Researcher: The target is WhiB7, a probable transcriptional regulator from Mycobacterium tuberculosis: MSVLTVPRQTPRQRLPVLPCHVGDPDLWFADTPAGLEVAKTLCVSCPIRRQCLAAALQRAEPWGVWGGEIFDQGSIVSHKRPRGRPRKDAVA

The starting design is a 68-residue minibinder: PPMSKAEIAREMRRLRKQAKREDEEGEKKIEAAAARGASLDEIAEINRESMERKREIYEDLRRLRALQ

Where does it sit?

Modeller: Mainly its second helix lies across the target. Binder M51, R55 and Y58 cover an aromatic patch formed by target W28, F29, W63 and W66, while binder arginines pair with the surrounding acids D26, D31 and E61. The first helix meets the target loop around H21. All structures and binding effects here come from prediction rather than measurement.

Researcher: Call the best design so far the parent sequence. Does the D23→H/R48→Y variant bind more tightly than the starting parent?

Modeller: Yes, more tightly, by prediction. On helix 1, H23 adds a hydrogen bond to the backbone of target H21 and reaches P25. On helix 2, R48 sits near the like-charged target R59; tyrosine removes that repulsion, spreads onto C52, A56 and W66, and hydrogen-bonds to E61. Either substitution could be responsible, and both are kept.

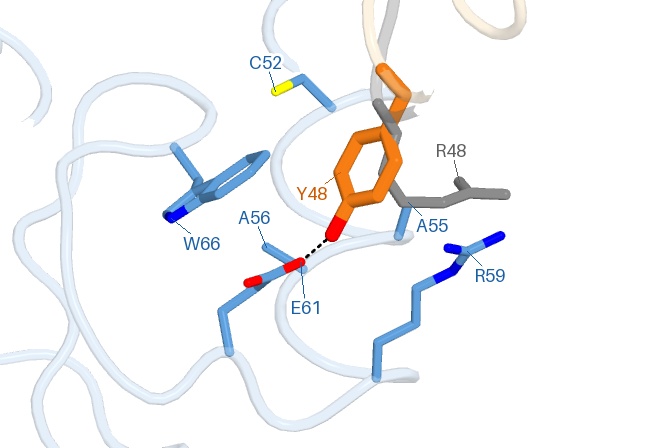
R48→Y beside target A55, R59, E61 and W66, with the old side chain gray, the new one orange and target residues blue. In every panel, a dashed line is a polar contact in that particular model; the text counts only contacts that most of the models share.

Researcher: Is H23→F/Y58→Q/R62→L/R65→Y harmful or helpful?

Modeller: Harmful, the prediction suggests, so the parent stays. F23 keeps its packing but loses the hydrogen bond to target H21. On helix 2, Q58 gives up target D26, L62 leaves W63, and Y65 cannot form the salt bridge to D31. Losing these polar anchors plausibly hurts, though their individual costs are unresolved.

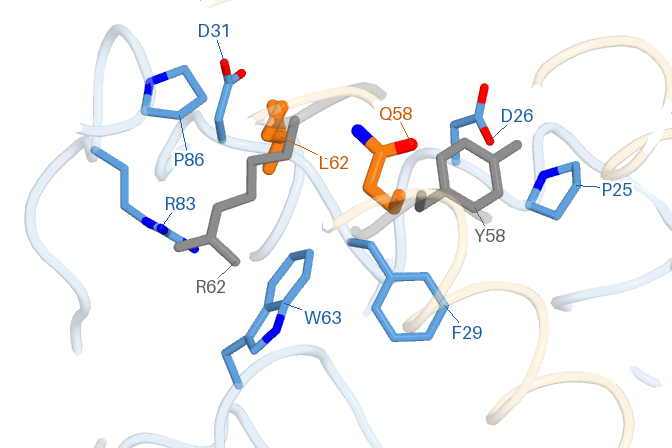
Y58→Q/R62→L with target D26, F29, D31, W63 and P86.

Researcher: Would K54→M disrupt binding?

Modeller: No, it slightly enhances predicted binding and is carried forward. The helix 2 lysine only grazes target C20, P25 and F29, whereas methionine settles against P25 and F29. An uncharged, flexible chain probably suits those nonpolar rings better.

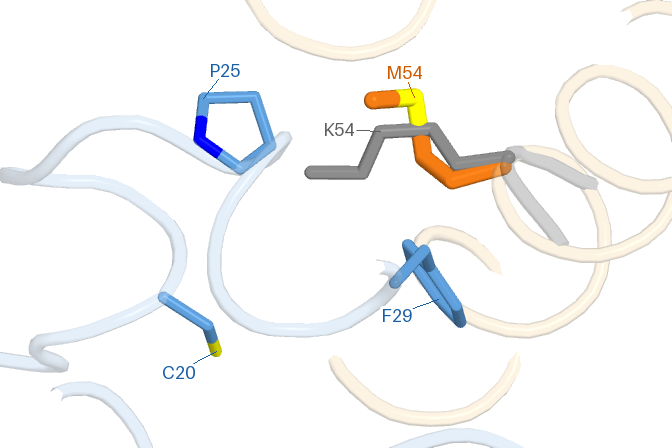
K54→M with target C20, P25 and F29.

Researcher: Predict the outcome of H23→M on complex formation.

Modeller: It is predicted to be disfavoured, and the parent stands. Both side chains rest on target H21 and P25, but histidine's hydrogen bond to the C20 backbone gives way to one from the binder backbone to H21. Binder R62 also loses its salt bridge to D31. Either loss might matter in this background.

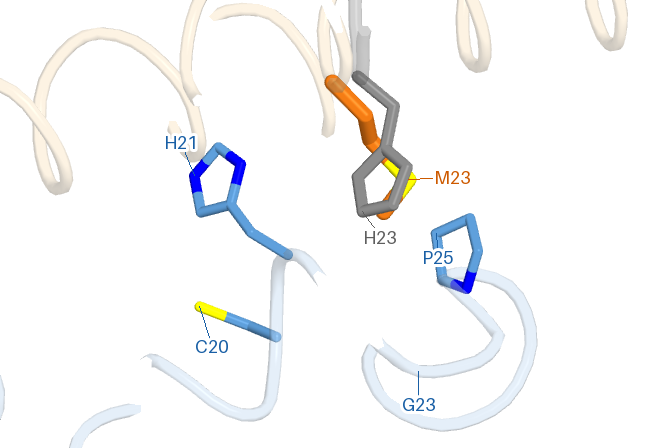
H23→M with target C20, H21, G23 and P25.

Researcher: Does H23→M/N47→Q/Y48→K/E52→V strengthen the binder's hold?

Modeller: Yes, modelled binding strengthens, and this becomes the parent sequence. On helix 2, the longer Q47 trades a hydrogen bond to target H21 for packing against C20 and H21. V52 gives up a salt bridge to R59 but removes a negative charge near E61, still touching W66. K48 retains only R59, and binder M51 regains target W28. Since H23→M alone is unfavourable, the other substitutions together seem to offset or alter its effect.

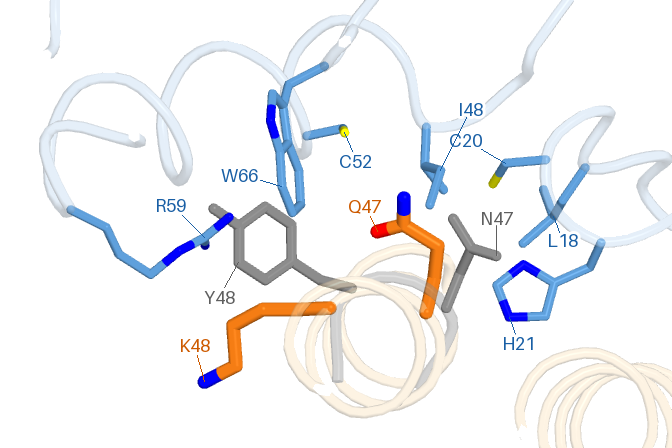
N47→Q/Y48→K with target L18, C20, H21, I48 and R59.

Researcher: Is binding gained or reduced with S4→T/R13→A/E27→Q/R65→K?

Modeller: Neither; predicted binding is about unchanged, and none is kept. Binder positions 4 and 13 have no lasting target contact. Q27 leans more closely on target H21, and K65 preserves the positive charge that pairs with D31.

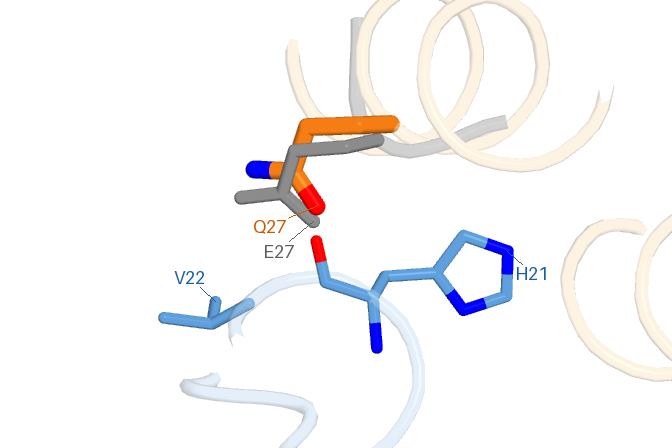
E27→Q with target H21 and V22.

Researcher: Does the R16→K/A34→G variant bind more tightly than the parent sequence?

Modeller: No, about as tightly in the model, so the parent remains. On helix 1, K16 forms a salt bridge to target D26, which the arginine only skims, while G34 lacks the methyl group that rests on P16. These changes may cancel, or both may be minor.

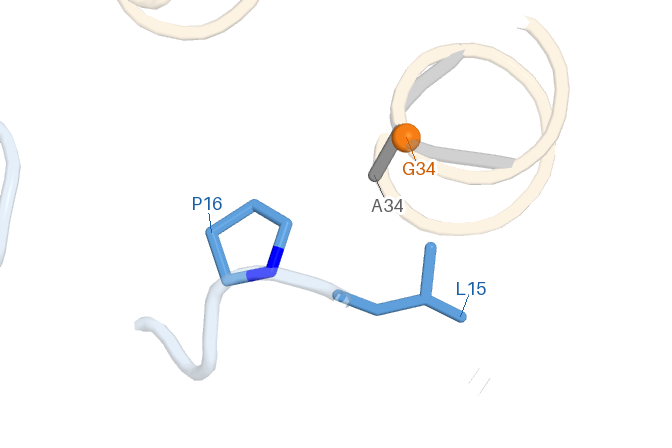
A34→G with target L15 and P16.

Researcher: Is R16→K/M23→V/S50→Y/M51→V harmful or helpful?

Modeller: Apparently harmful to predicted binding, and it is dropped. Binder M51 reaches target C20, H21, W28, F29 and W66; the short, branched valine touches only R59 and W66. That retreat from the aromatic patch is a likely cause, though it is not isolated. The bulky Y50 also shifts a hydrogen bond from target H21 to the C20 backbone, and binder Q47 loses both residues. V23 keeps its partners, and K16 pairs with D26.

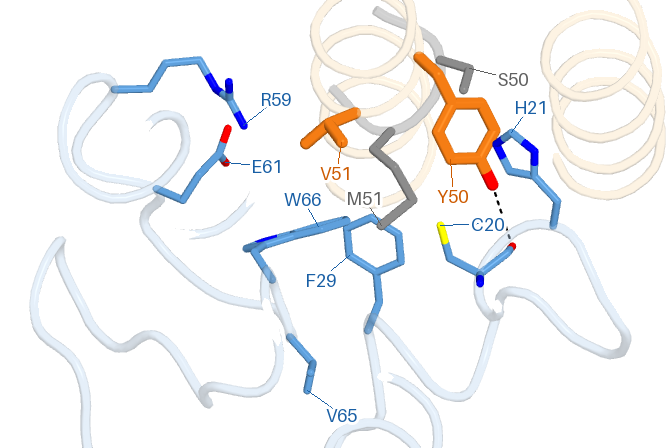
M51→V/S50→Y with target C20, H21, F29, R59 and W66.

Researcher: Would K5→L disrupt binding?

Modeller: No, computed binding looks undisturbed. Neither side chain, early in helix 1, steadily meets the target, which probably explains the tolerance. The parent keeps lysine.

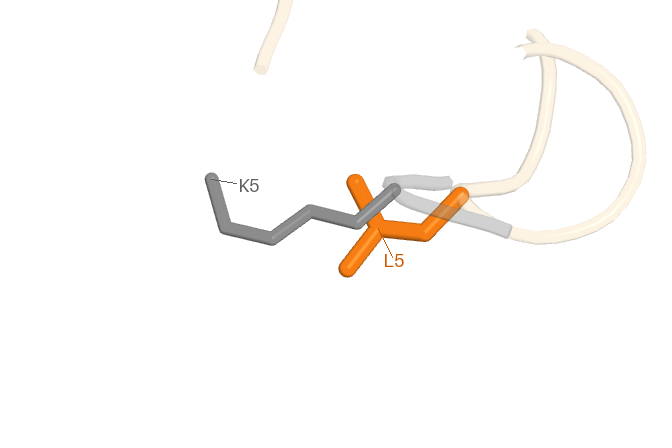
K5→L, with no target residue close enough to draw.

Researcher: Predict the outcome of M51→F/R55→I on complex formation.

Modeller: It is predicted to be strongly disfavoured, so neither is kept. F51 holds most of methionine's partners, losing target H21. I55 still touches F29 and W66 but loses P62, W63 and the salt bridge to E61. Arginine offers a long chain for the rings and a charged tip for the acid, a combination isoleucine lacks. The rigid phenylalanine may also fit poorly, and this trial cannot separate the two.

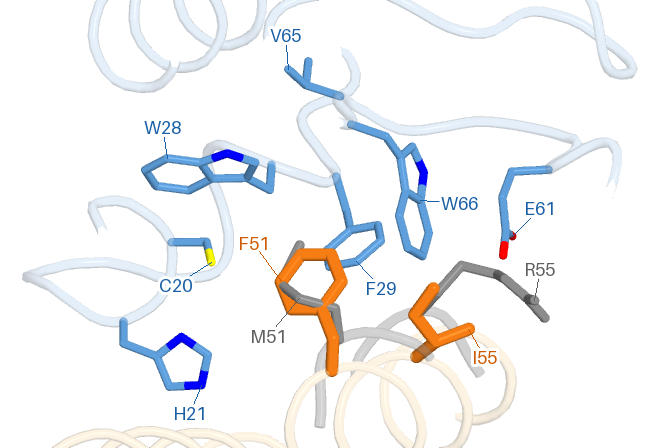
M51→F/R55→I with target H21, W28, F29, E61 and W66.

Researcher: Does A38→G strengthen the binder's hold?

Modeller: No, predicted binding stays roughly where it is. This position lies in the loop between the binder's helices, without a stable target contact either way. Alanine stays.

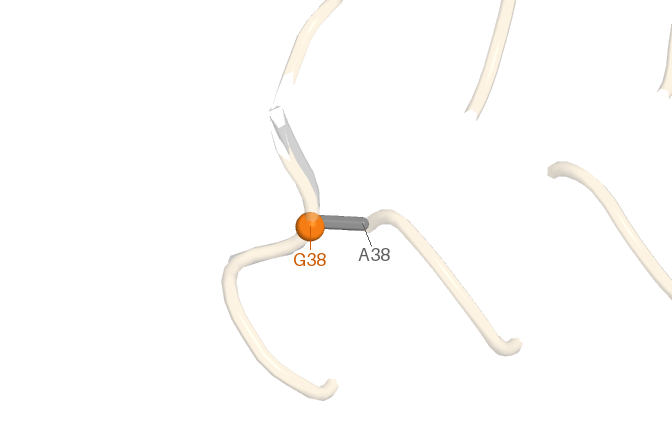
A38→G, with no target residue near enough to show.

Researcher: Is binding gained or reduced with R36→K/V52→E?

Modeller: Neither, by prediction, and the parent is retained. Position 36 on helix 1 has no persistent partner. E52 recovers the salt bridge to target R59 but also approaches the negative E61, so attraction and repulsion may compete.

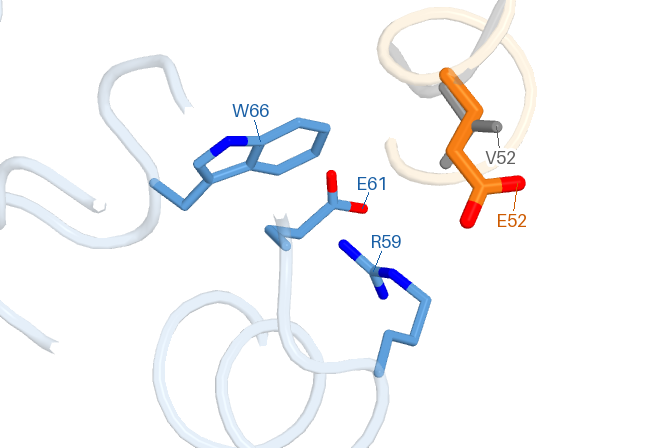
V52→E with target R59, E61 and W66.

Researcher: Does the Q47→F/S50→Y/Y58→V/R65→H variant bind more tightly than the parent sequence?

Modeller: No, it is expected to bind far less tightly and is discarded. The binder cannot be placed reliably, so its new contacts are unknown. In the parent, Q47 nestles against the target's H21 loop, S50 hydrogen-bonds to H21, Y58 to D26, and R65 pairs with D31. Disturbing anchors all along helix 2 may be too much at once.

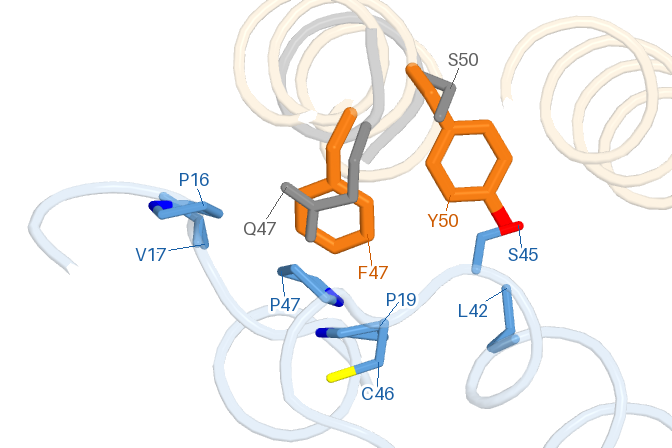
Q47→F/S50→Y, with the old binder laid onto the new pose, near target P16, V17, P19 and P47.

Researcher: Is R65→K harmful or helpful by itself?

Modeller: Neither, as far as the prediction shows. Lysine maintains the salt bridge to target D31, suggesting that either positive side chain serves here. Arginine stays in the parent.

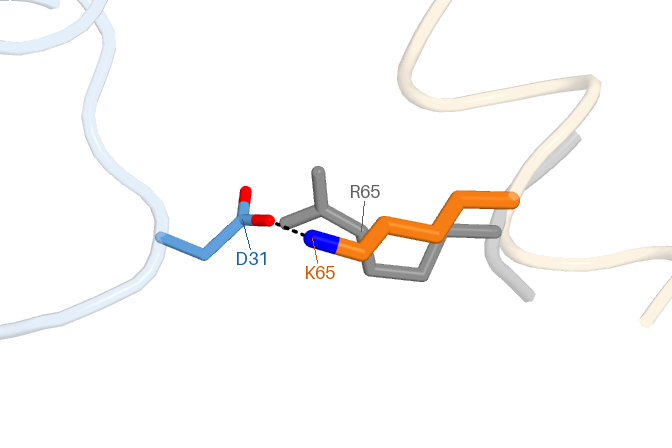
R65→K with target D31.

Researcher: Would M23→G/E27→Q/Q47→R/R65→K disrupt binding?

Modeller: Yes, modelled binding is severely disrupted, and the set is rejected. G23 loses target P25 and scarcely reaches H21; glycine also tends to destabilise helices. Q27 gains hydrogen bonds to the target loop, R47 extends to C52, and K65 keeps D31 while nearing the positive R83. Meanwhile, binder M51 loses W28, R55 loses W63, and Y58 loses its bond to the D26 backbone. The new loop contacts may come at the expense of the central patch.

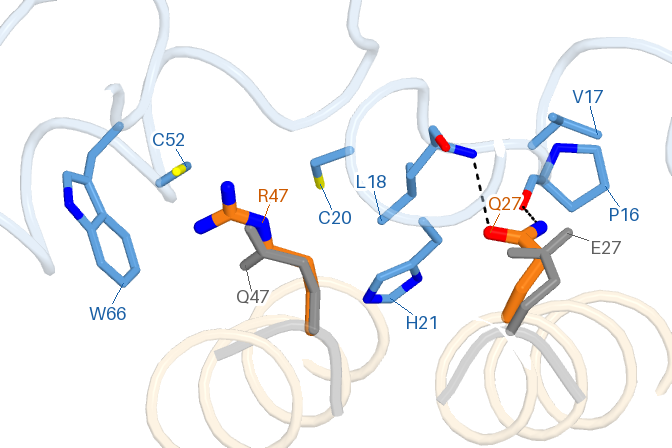
Q47→R/E27→Q with target P16, L18, C20, H21 and C52.

Researcher: Predict the outcome of K48→H on complex formation.

Modeller: It is predicted to be strongly disfavoured, so lysine stays. Lysine touches just target R59, whereas histidine adds A55, A56, E61 and W66, hydrogen-bonding to R59 and E61. Those local gains do not explain the result. On helix 1, binder I30 loses target L18 and H21, and A34 loses P16, so accommodating the ring might shift the binder unfavourably in this parent.

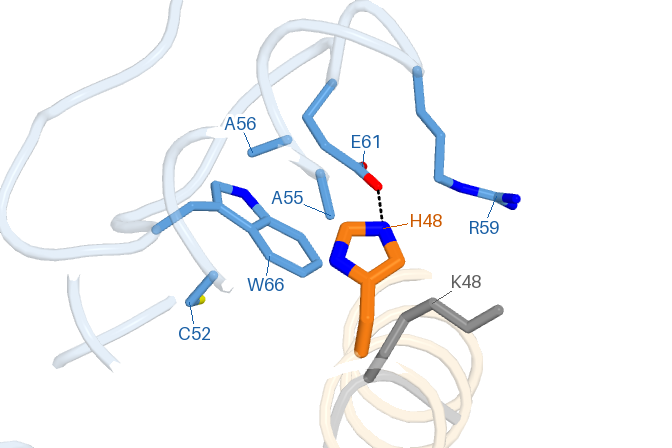
K48→H with target A55, A56, R59, E61 and W66.

Researcher: Does A44→L strengthen the binder's hold?

Modeller: No, computed binding stays about level, and alanine is kept. On helix 2, leucine extends beyond target I48 to Q51 and C52, while binder R55 loses W66. There seems to be room for a larger nonpolar group without a net benefit.

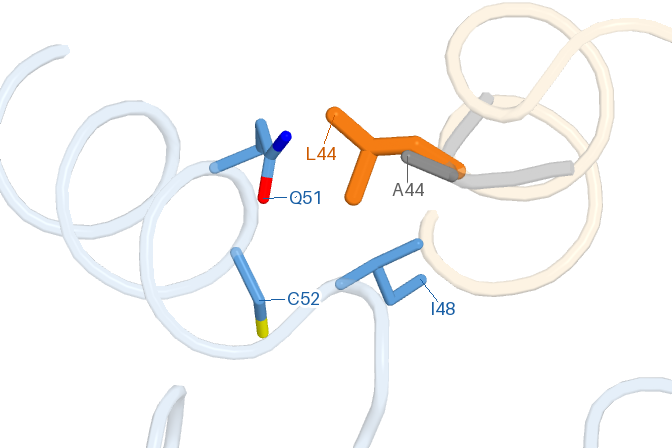
A44→L with target I48, Q51 and C52.

Researcher: Is binding gained or reduced with V52→E alone?

Modeller: Reduced, by prediction. Glutamate exchanges valine's contact with target W66 for a salt bridge to R59 beside the like-charged E61, and binder R55 loses W63. The bridge apparently fails to repay those costs. The same substitution is neutral alongside R36→K, a difference the contacts do not clearly explain.

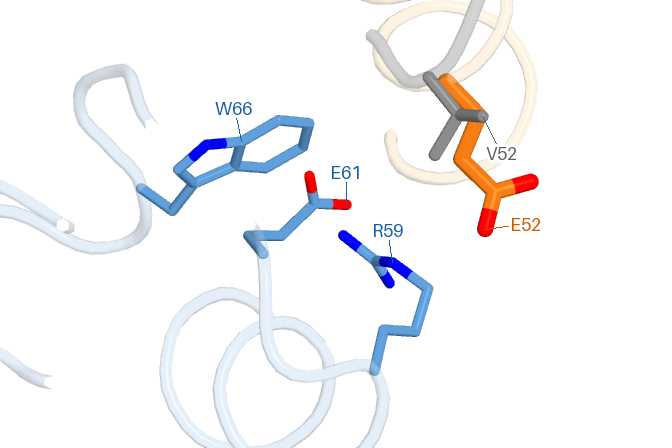
V52→E alone, with target R59, E61 and W66.

Researcher: Which design is best overall?

Modeller: The parent sequence from the fifth trial, carrying D23→M/N47→Q/R48→K/E52→V/K54→M relative to the start. Its interface is confidently modelled, and it is predicted to bind far better than the starting design: PPMSKAEIAREMRRLRKQAKREMEEGEKKIEAAAARGASLDEIAEIQKESMVRMREIYEDLRRLRALQ

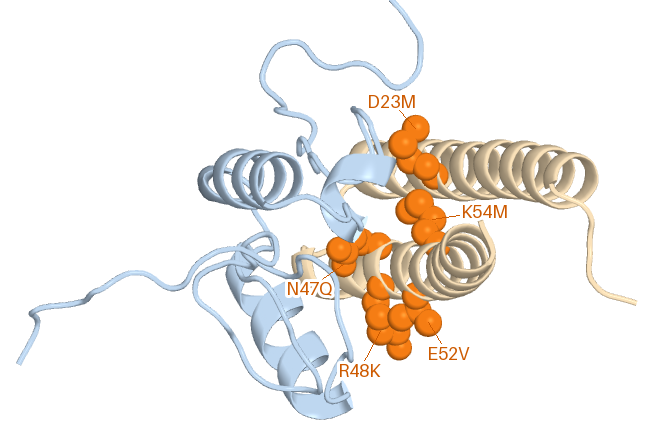
The whole final complex, with the target pale blue, the binder pale orange and side chains that differ from the start as orange spheres.

Researcher: What does this target want from a binder?

Modeller: The predictions favour a helix that covers the aromatic patch and pairs with the acids around it. Binder position 51 suits a long, flexible methionine against target W28, F29 and W66. Position 55 suits arginine, lying across the rings to reach E61, and 58 suits tyrosine, touching F29 and W63 while hydrogen-bonding to D26. Positive residues at 62 and 65 meet D31, with lysine or arginine serving at 65. Much of this rests on combined substitutions, so individual contributions remain inferred.

Around that core, the favoured design surrounds target H21 with binder M23, I30, Q47, S50 and M54. Methionine is slightly preferred to lysine at 54, and valine is a safer choice than glutamate at 52. The predictions argue against histidine at 48 in this background, and against combinations that shorten 51, strip the charge from 55, replace Y58 or put glycine at 23. Substitutions away from the interface change little, and extra contacts alone do not ensure better predicted binding, especially when existing ones are lost elsewhere.